# Mutating a minibinder against a site-specific integrase

The target is a site-specific integrase from Enterobacteriaceae, or possibly one domain of it.

Target sequence: MAKADELTFADFLSINSRLRQVSDTWADLWVSIYYTQLSVGKLVALRFEDISESGSPLKKSGIIHLLAENPVRHIIQKRRSLYPEDEFIFQSHSNRVKSIAKPVTVVAFNQALRDIAKYVTDKSVSSNSARRVQNIIHKAA

Starting minibinder, 86 residues: SMTIAEKLEEAVEAFKKSDKESPDAYIKVLDQFSEILFGEGGEDLSEDQKAERFMDLLDLADLLIEGDEEKLMKKVEEVGEKYEKQ

Structure prediction before any mutation:
Amino acid sequence: MAKADELTFADFLSINSRLRQVSDTWADLWVSIYYTQLSVGKLVALRFEDISESGSPLKKSGIIHLLAENPVRHIIQKRRSLYPEDEFIFQSHSNRVKSIAKPVTVVAFNQALRDIAKYVTDKSVSSNSARRVQNIIHKAA
Amino acid sequence: SMTIAEKLEEAVEAFKKSDKESPDAYIKVLDQFSEILFGEGGEDLSEDQKAERFMDLLDLADLLIEGDEEKLMKKVEEVGEKYEKQ
């Protein structure tokens, strides 16, 4: 049974799929928060230049080192392949001027989550909700 | 007992008979997929094995909401065959 402030795993999946219908970048960001347990603010600031082609860190930041041992590295490698010209790992592709690389914004992401989550759950959903997902394997830890 | 593919197919068939416009029907089938892939022996999976099953679960959820039955059933068979060999 999920705790009162947790998303069920099914709700987490449903939100991800609905996000992907409008933005693969938002969907990947949602899953990346789950994998890393990092704040969305830290994730949107990540650039590909901080990480090697294998997903290993090129900087000694604790956040960058976390990525090398985390399943999020698979998302990062996928996004580098799909978007070889992107500067940010979670770059916005909705801008009207393509000469300036910008990450997706936290405000827009949280608004998208609020809009989508009303079709999925009665709970209030924000980017932080991806950090409070019911463990799919319900064994004590 | 039923194979993983057969369990997944049964869940899809039940979803097809439900009110597909209902959010509850969609959530129910996702719960069923999660239980099938992680409910038995999930604690014994390595981190790489868990990540692979999670990625397949995300793909299944996406295909379910897209509504392309042929792609969904093909993925169900692929997932079932992959994990019956593990």
């Amino acid at each position: 049974m999920a705790k009162a402030d947790e998303l069920t795993f099914a709700d987490f999946l449903s939100i991800n799929s609905r996000l992907r219908q409008v933005s693969d970048t938002w969907a990947d960001l949602w899953v990346s928060i789950y994998y890393t347990q990092l704040s969305v603010g830290k994730l949107v600031a990540l650039r590909f230049e901080d990480i090697s082609e294998s997903g290993s860190p090129l900087k000694k930041s604790g956040i960058i080192h976390l990525l090398a041992e985390n399943p999020v590295r698979h998302i990062i490698q996928k996004r580098r392949s799909l978007y070889p010209e992107d500067e940010f790992i979670f770059q916005s592709h909705s801008n009207r001027v393509k000469s300036i690389a910008k990450p997706v914004t936290v405000v827009a992401f949280n608004q998208a989550l609020r809009d989508i989550a009303k079709y999925v759950t009665d709970k209030s959903v924000s980017s932080n909700s991806a950090r409070r997902v019911q463990n799919i394997i319900h064994k004590a830890a | 007992s039923m194979t993983i593919a057969e369990k997944l197919e049964e869940a899809v068939e039940a979803f097809k008979k439900s009110d597909k416009e209902s959010p509850d029907a969609y959530i129910k089938v996702l719960d069923q997929f999660s239980e099938i892939l992680f409910g038995e022996g999930g604690e014994d999976l390595s981190e790489d094995q868990k990540a692979e099953r999670f990625m397949d679960l995300l793909d299944l959820a996406d295909l379910l909401i897209e509504g392309d039955e042929e792609k969904l059933m093909k993925k169900v068979e692929e997932v079932g065959e992959k994990y019956e060999k593990q």

The site is mostly helical. The target's F9, F12, L13, V31, Y34 and Y35 form a hydrophobic patch, bordered by polar N16, S17, R18, R20 and Q21. The region around P71 and the C-terminal stretch from I136 lie nearby. The binder faces this surface with its second and third helices.

Every structure and binding effect here is a model's prediction, presumably a sensible guess, and none is measured.

## L57→V

Mutating L57 to valine in helix 3 makes the design rank far worse. The leucine rests against the target's F9 and L13, whereas the valine candidate has no reliable binding pose. Valine is shorter and less suited to helices, so it may fail to reach this patch.

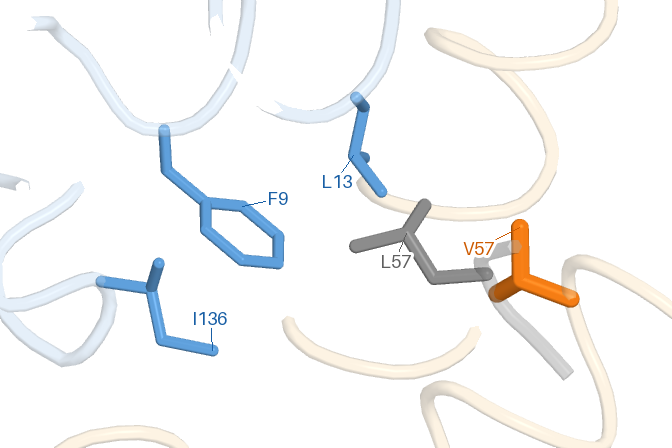
L57→V beside target F9, L13 and I136, with the old side chain gray, the new one orange and target residues blue. Only one of the repeated predictions is pictured each time, with dashes for its possible hydrogen bonds; the text follows the consensus of the predictions, so the two can differ.

## E43→M

E43→M, in the loop between helices 2 and 3, ranks lower. The glutamate only grazes the target's I137 and K139, and with methionine the binder's placement is uncertain. Losing a negative charge near K139 may matter, though such faint contacts explain little.

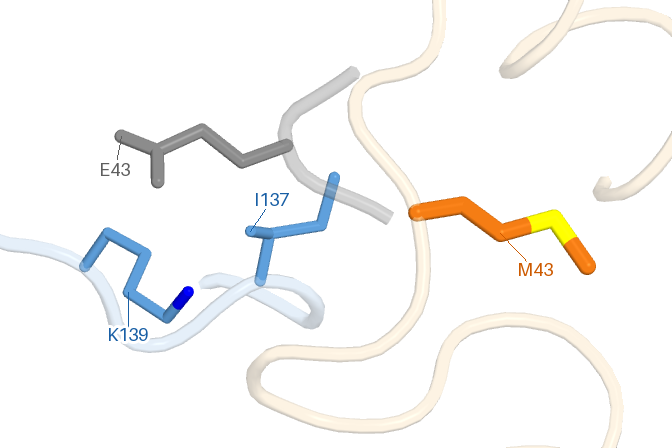
E43→M laid onto the earlier pose, near target I137 and K139.

## L30→R

With L30→R in helix 2, the candidate is expected to be a much weaker binder. L30 sits against the target's A10, L13 and S14. Arginine yields no dependable pose, probably because its charge is costly to bury on this largely nonpolar surface.

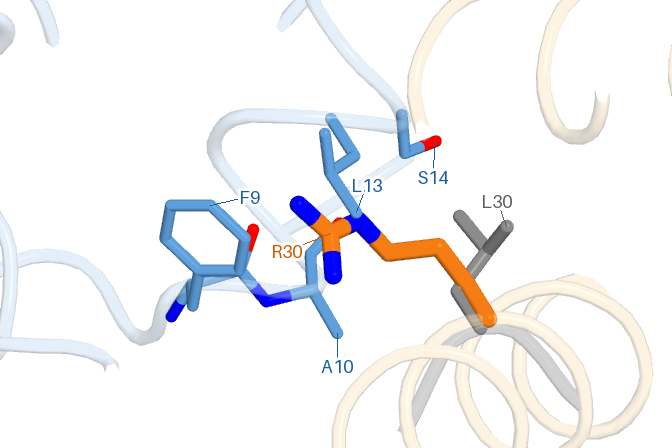
L30→R laid onto the earlier pose, with target F9, A10, L13 and S14.

## D48→N

The helix 3 mutation D48→N ranks far lower. D48 forms a salt bridge with the target's R73. Asparagine keeps the size but removes the charge, which may be why the complex no longer takes a clear shape.

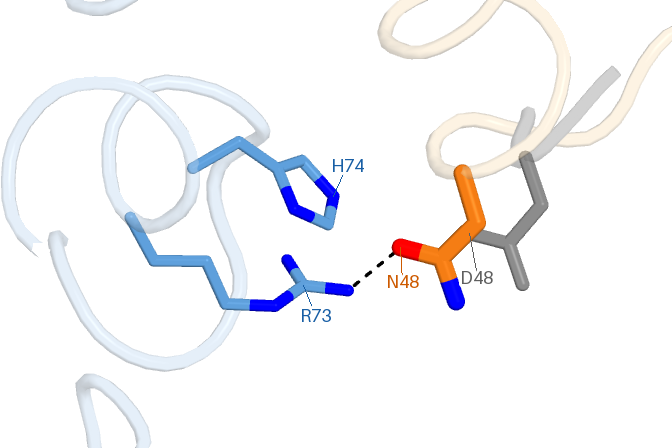
D48→N beside target R73 and H74.

## F54→S

F54→S, also in helix 3, ranks much worse. The phenylalanine nestles among the target's aromatic F9, F12, Y34 and Y35. Small, polar serine would presumably leave that pocket empty, and no convincing pose emerges.

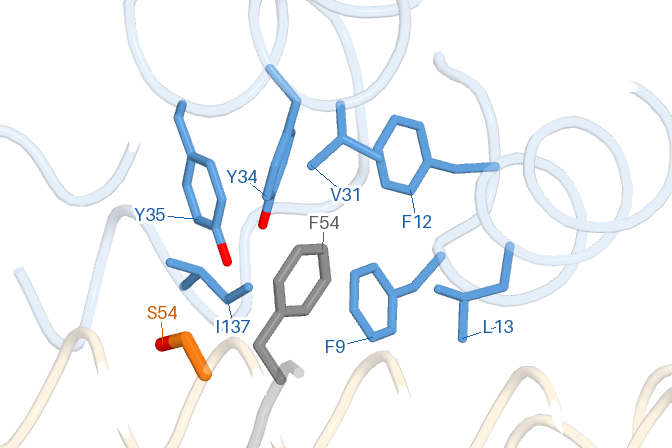
F54→S among target F9, F12, Y34 and Y35.

## L30→N

Asparagine in place of L30 in helix 2 ranks far lower. The leucine's packing on target A10, L13 and S14 gives way to an uncertain pose. Since both a long charged residue and a short neutral polar one fare badly, hydrophobicity is probably what this position needs.

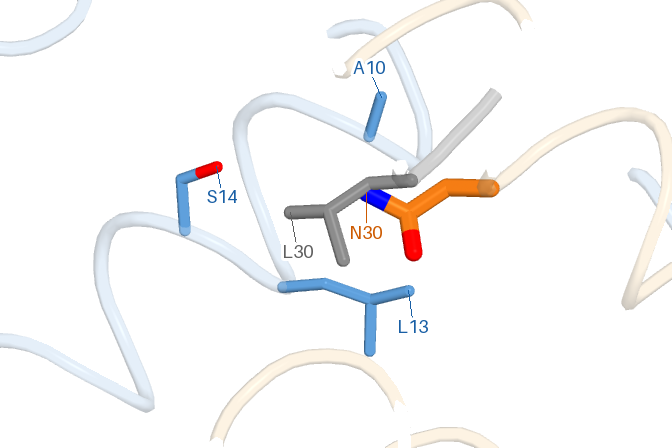
L30→N beside target A10, L13 and S14.

## F38→Y, F54→I and D62→V

This candidate combines F38→Y in helix 2 with F54→I and D62→V in helix 3, and ranks far worse. In the running best, F38 touches target I136 and I137, F54 fills the aromatic pocket, and D62 makes a salt bridge to target R20 and hydrogen bonds to S17. The candidate cannot be placed reliably, and no single mutation can be blamed.

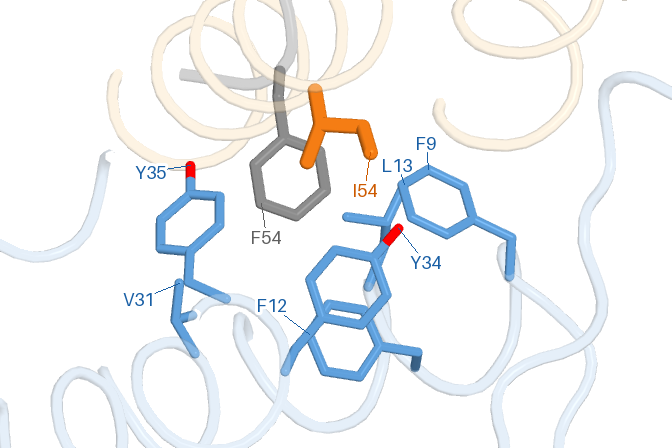
F54→I among target F9, F12, Y34 and Y35.

## I27→V

I27→V in helix 2 ranks about the same, so the starting design remains the running best. Isoleucine leans on the target's A10, while valine just brushes A10, D11, S14 and V120. Elsewhere, binder F54 gains contact with target V31. The missing methyl group seems to matter little.

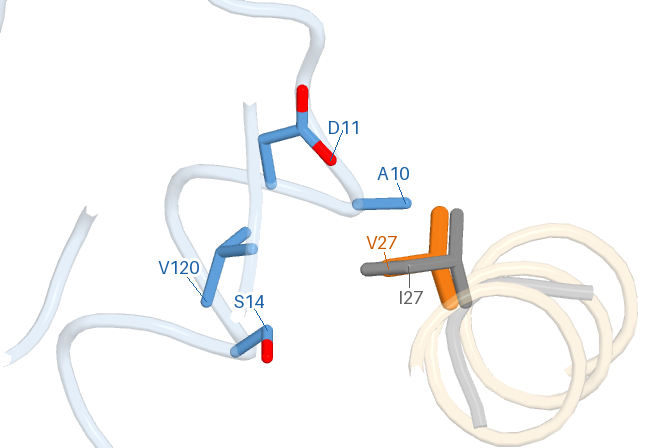
I27→V near target A10, D11, S14 and V120.

## F38→M

With F38→M in helix 2, the candidate is expected to be a stronger binder and becomes the running best. Phenylalanine lies against the target's I136 and I137, but methionine meets F9 instead. Its flexible nonpolar chain may adapt better to the edge of the hydrophobic patch.

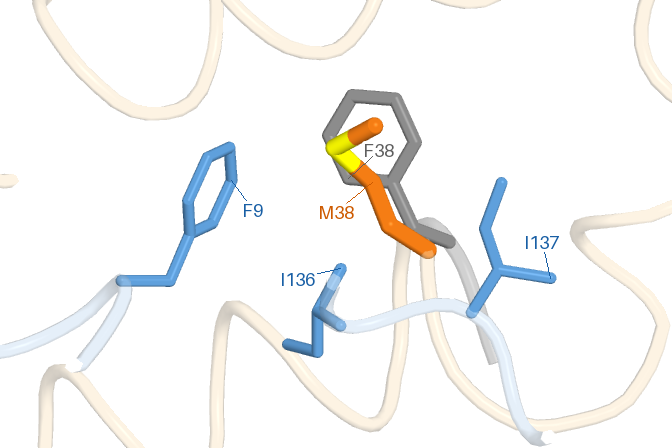
F38→M with target F9, I136 and I137.

## L58→F

L58→F in helix 3 ranks far lower than the new running best. The leucine fits against target L13, N16 and V31, and phenylalanine leaves the pose in doubt. The ring is hydrophobic too, but probably too bulky for this space.

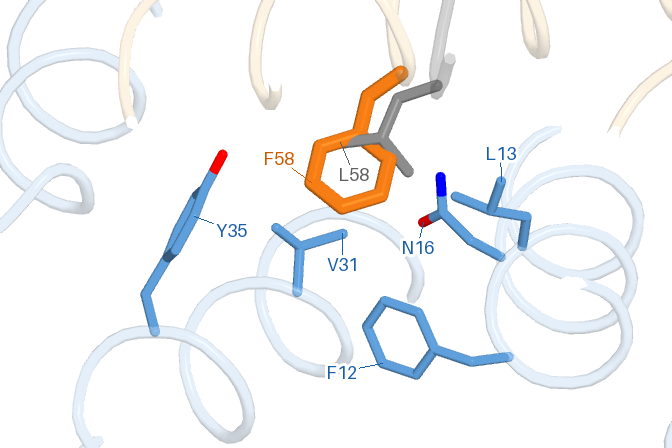
L58→F beside target L13, N16 and V31.

## E35→Q, E40→Q and G42→A

Together, E35→Q in helix 2 and the loop mutations E40→Q and G42→A rank better, and all three are carried forward. Binder position 35 trades a hydrogen bond with target H138 for one with the backbone of I137. Positions 40 and 42 give up faint contacts with target H138 and I137, respectively. Binder M38 also leaves target F9, and binder K50 leaves I137.

These contacts do not explain the gain. Less negative charge or a stiffer loop could help, but the mutations' effects cannot be separated.

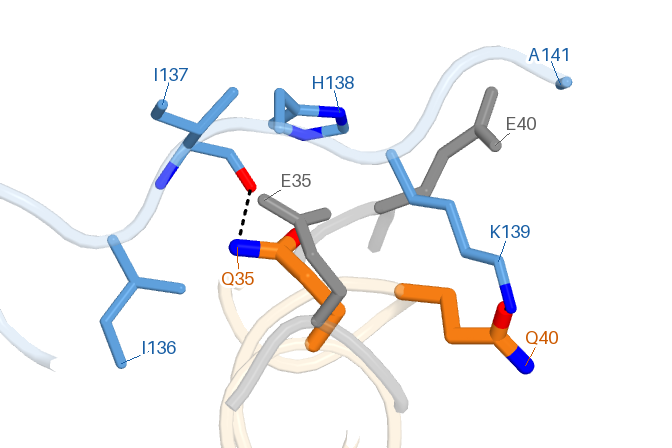
E35→Q and E40→Q near target I136, I137, H138, K139 and A141.

## S34→T

Changing the binder's S34 to threonine in helix 2 makes it rank much worse. Both side chains touch target F9. Elsewhere, binder I65 gains target S17 while binder L58 loses N16. These small shifts hardly account for the drop, although threonine's branch may crowd the interface or strain the helix.

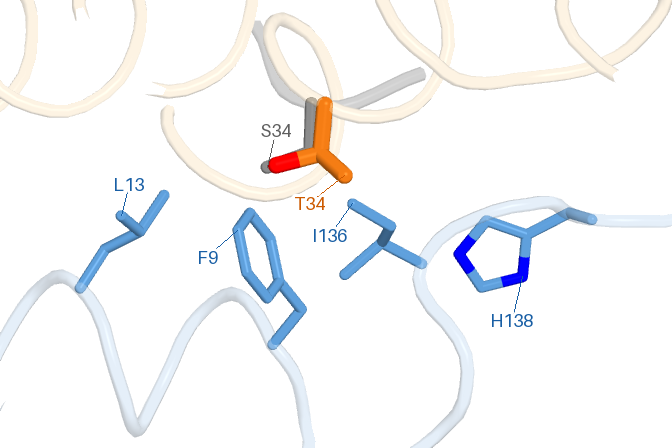
S34→T beside target F9, L13, I136 and H138.

## E43→D, F54→Y and I65→T

The combination of E43→D in the loop with F54→Y and I65→T in helix 3 ranks far lower. Beforehand, E43 has no lasting target contact, F54 occupies the aromatic pocket, and I65 lies along target R18 and Q21. Afterward there is no trustworthy pose. Added polarity at either packing position could be responsible, but neither change is isolated here.

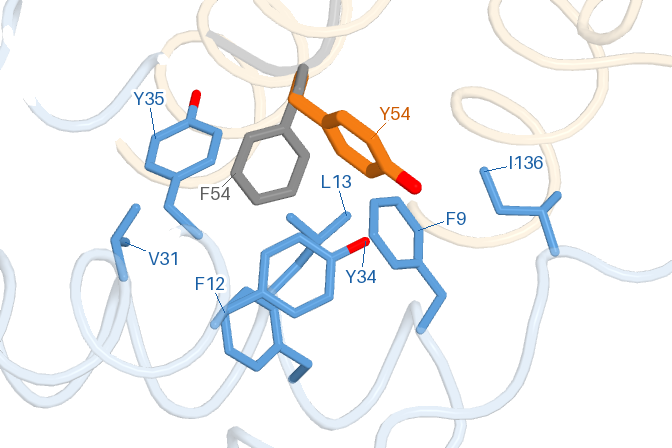
F54→Y laid onto the earlier pose, among target F9, F12, V31, Y34 and Y35.

## I27→D, A61→M and I65→N

Carrying I27→D in helix 2 plus A61→M and I65→N in helix 3, this candidate is expected to be a far weaker binder. In the running best, I27 skims the target around A10, A61 lightly touches target L13 and S17, and I65 rests on target R18 and Q21. The new pose is unresolved. Losing the isoleucines or crowding position 61 are both plausible causes.

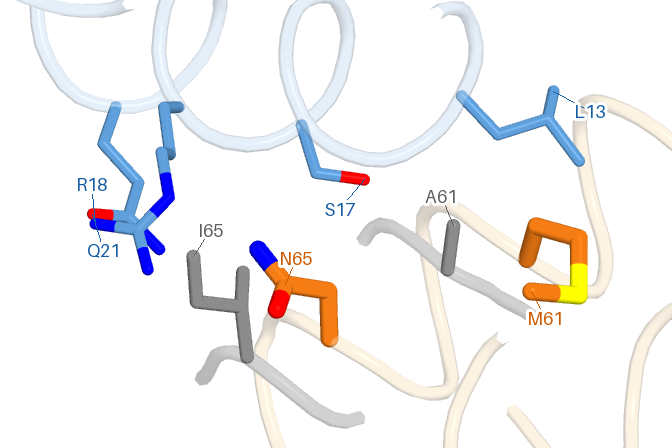
I65→N and A61→M with target L13, S17, R18 and Q21.

## Q40→K

Q40→K in the loop ranks far higher and becomes the running best. Glutamine makes no consistent contact, and lysine only grazes target A140. New packing appears elsewhere: binder E43 on target I137, binder A51 on target N70, and binder F54 on target P71. The benefit may therefore be indirect, with the positive charge changing how the loop and helix 3 settle.

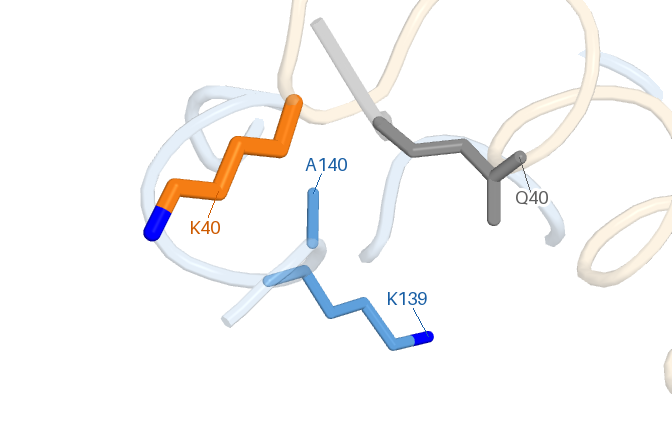
Q40→K near target K139 and A140.

## F54→Y

On its own, F54→Y in helix 3 ranks far worse. Phenylalanine is enclosed by target F9, F12, V31, Y34, Y35 and P71, while tyrosine gives no credible pose. The only difference is a hydroxyl, suggesting that the pocket lacks the room or a hydrogen-bond partner for it.

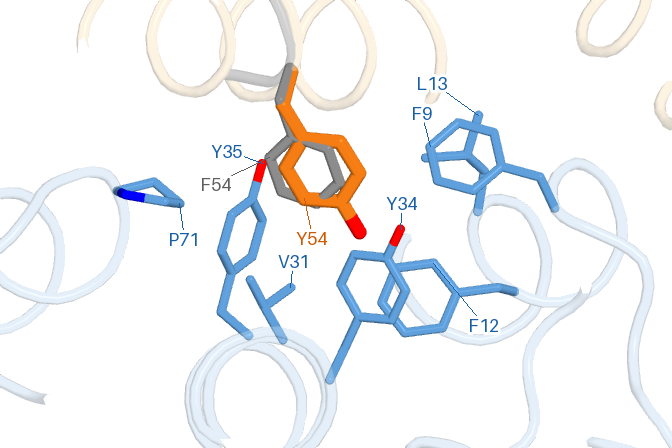
F54→Y laid onto the earlier pose, among target F9, F12, V31, Y34, Y35 and P71.

## D31→E, E43→Q and L58→Q

With D31→E in helix 2, E43→Q in the loop and L58→Q in helix 3, the candidate ranks much lower. Binder position 31 swaps a salt bridge with target K139 for packing on A10. Position 43 leaves target I137 and merely brushes A141. Position 58 moves from target V31 to L13 and N16, hydrogen bonding to the latter.

Binder A51, F54 and M55 lose their contacts in the target's N70–P71 region, although binder D48, F54 and D62 gain contacts with target R73, L13 and S17, respectively. The new interactions apparently do not repay the losses, but the responsible mutation is unknown.

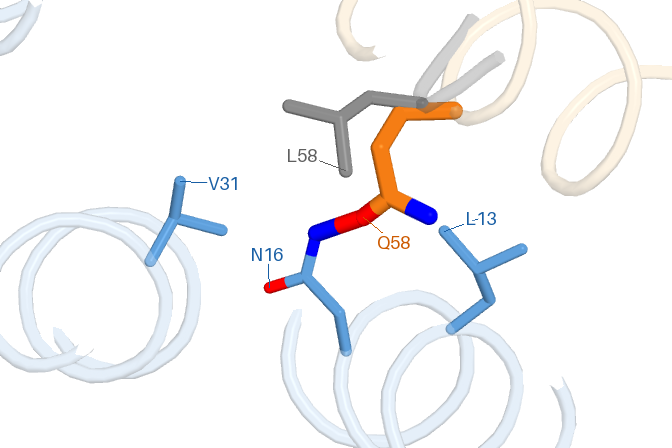
L58→Q beside target L13, N16 and V31.

## The final design

The overall best is the Q40→K candidate, which is expected to be a far stronger binder than the start. Its net mutations are E35→Q, F38→M, E40→K and G42→A.

Final sequence: SMTIAEKLEEAVEAFKKSDKESPDAYIKVLDQFSQILMGKGAEDLSEDQKAERFMDLLDLADLLIEGDEEKLMKKVEEVGEKYEKQ

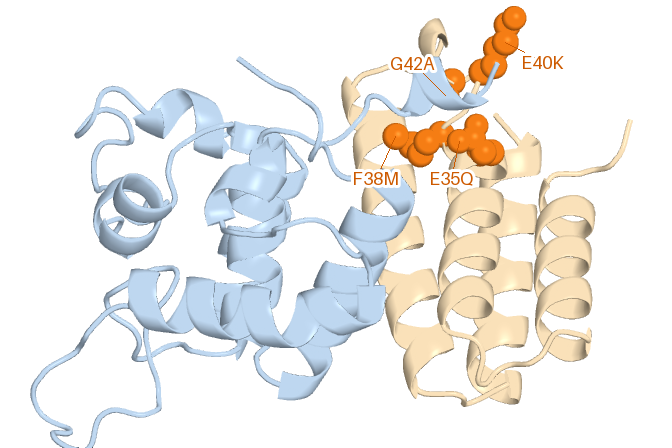
The final complex, with the target pale blue, the binder pale orange and side chains that differ from the start as orange spheres.

## What this target wants from a binder

The predictions favor a closely fitted hydrophobic core: phenylalanine at binder position 54 in the aromatic pocket, with leucines at 30, 57 and 58 against target L13, F9 and V31, respectively. They disfavor polar residues at 30, serine or tyrosine at 54, valine at 57, phenylalanine at 58 and threonine in place of binder S34.

Around that core, binder D31 and D62 form salt bridges with target K139 and R20, and binder I65 covers target R18 and Q21, though none of these is mutated alone. The predictions also favor keeping the binder's acidic E43 and D48, while position 27 accepts isoleucine or valine.

The room for predicted improvement lies at the end of helix 2 and the following loop, facing the target's C-terminus. In the final model, binder M38 rests on target I136, and binder Q35 hydrogen bonds to the backbone of target A140. Here the predictions favor flexible methionine at 38 and especially lysine at 40, with Q35 and A42 supported only as part of a group.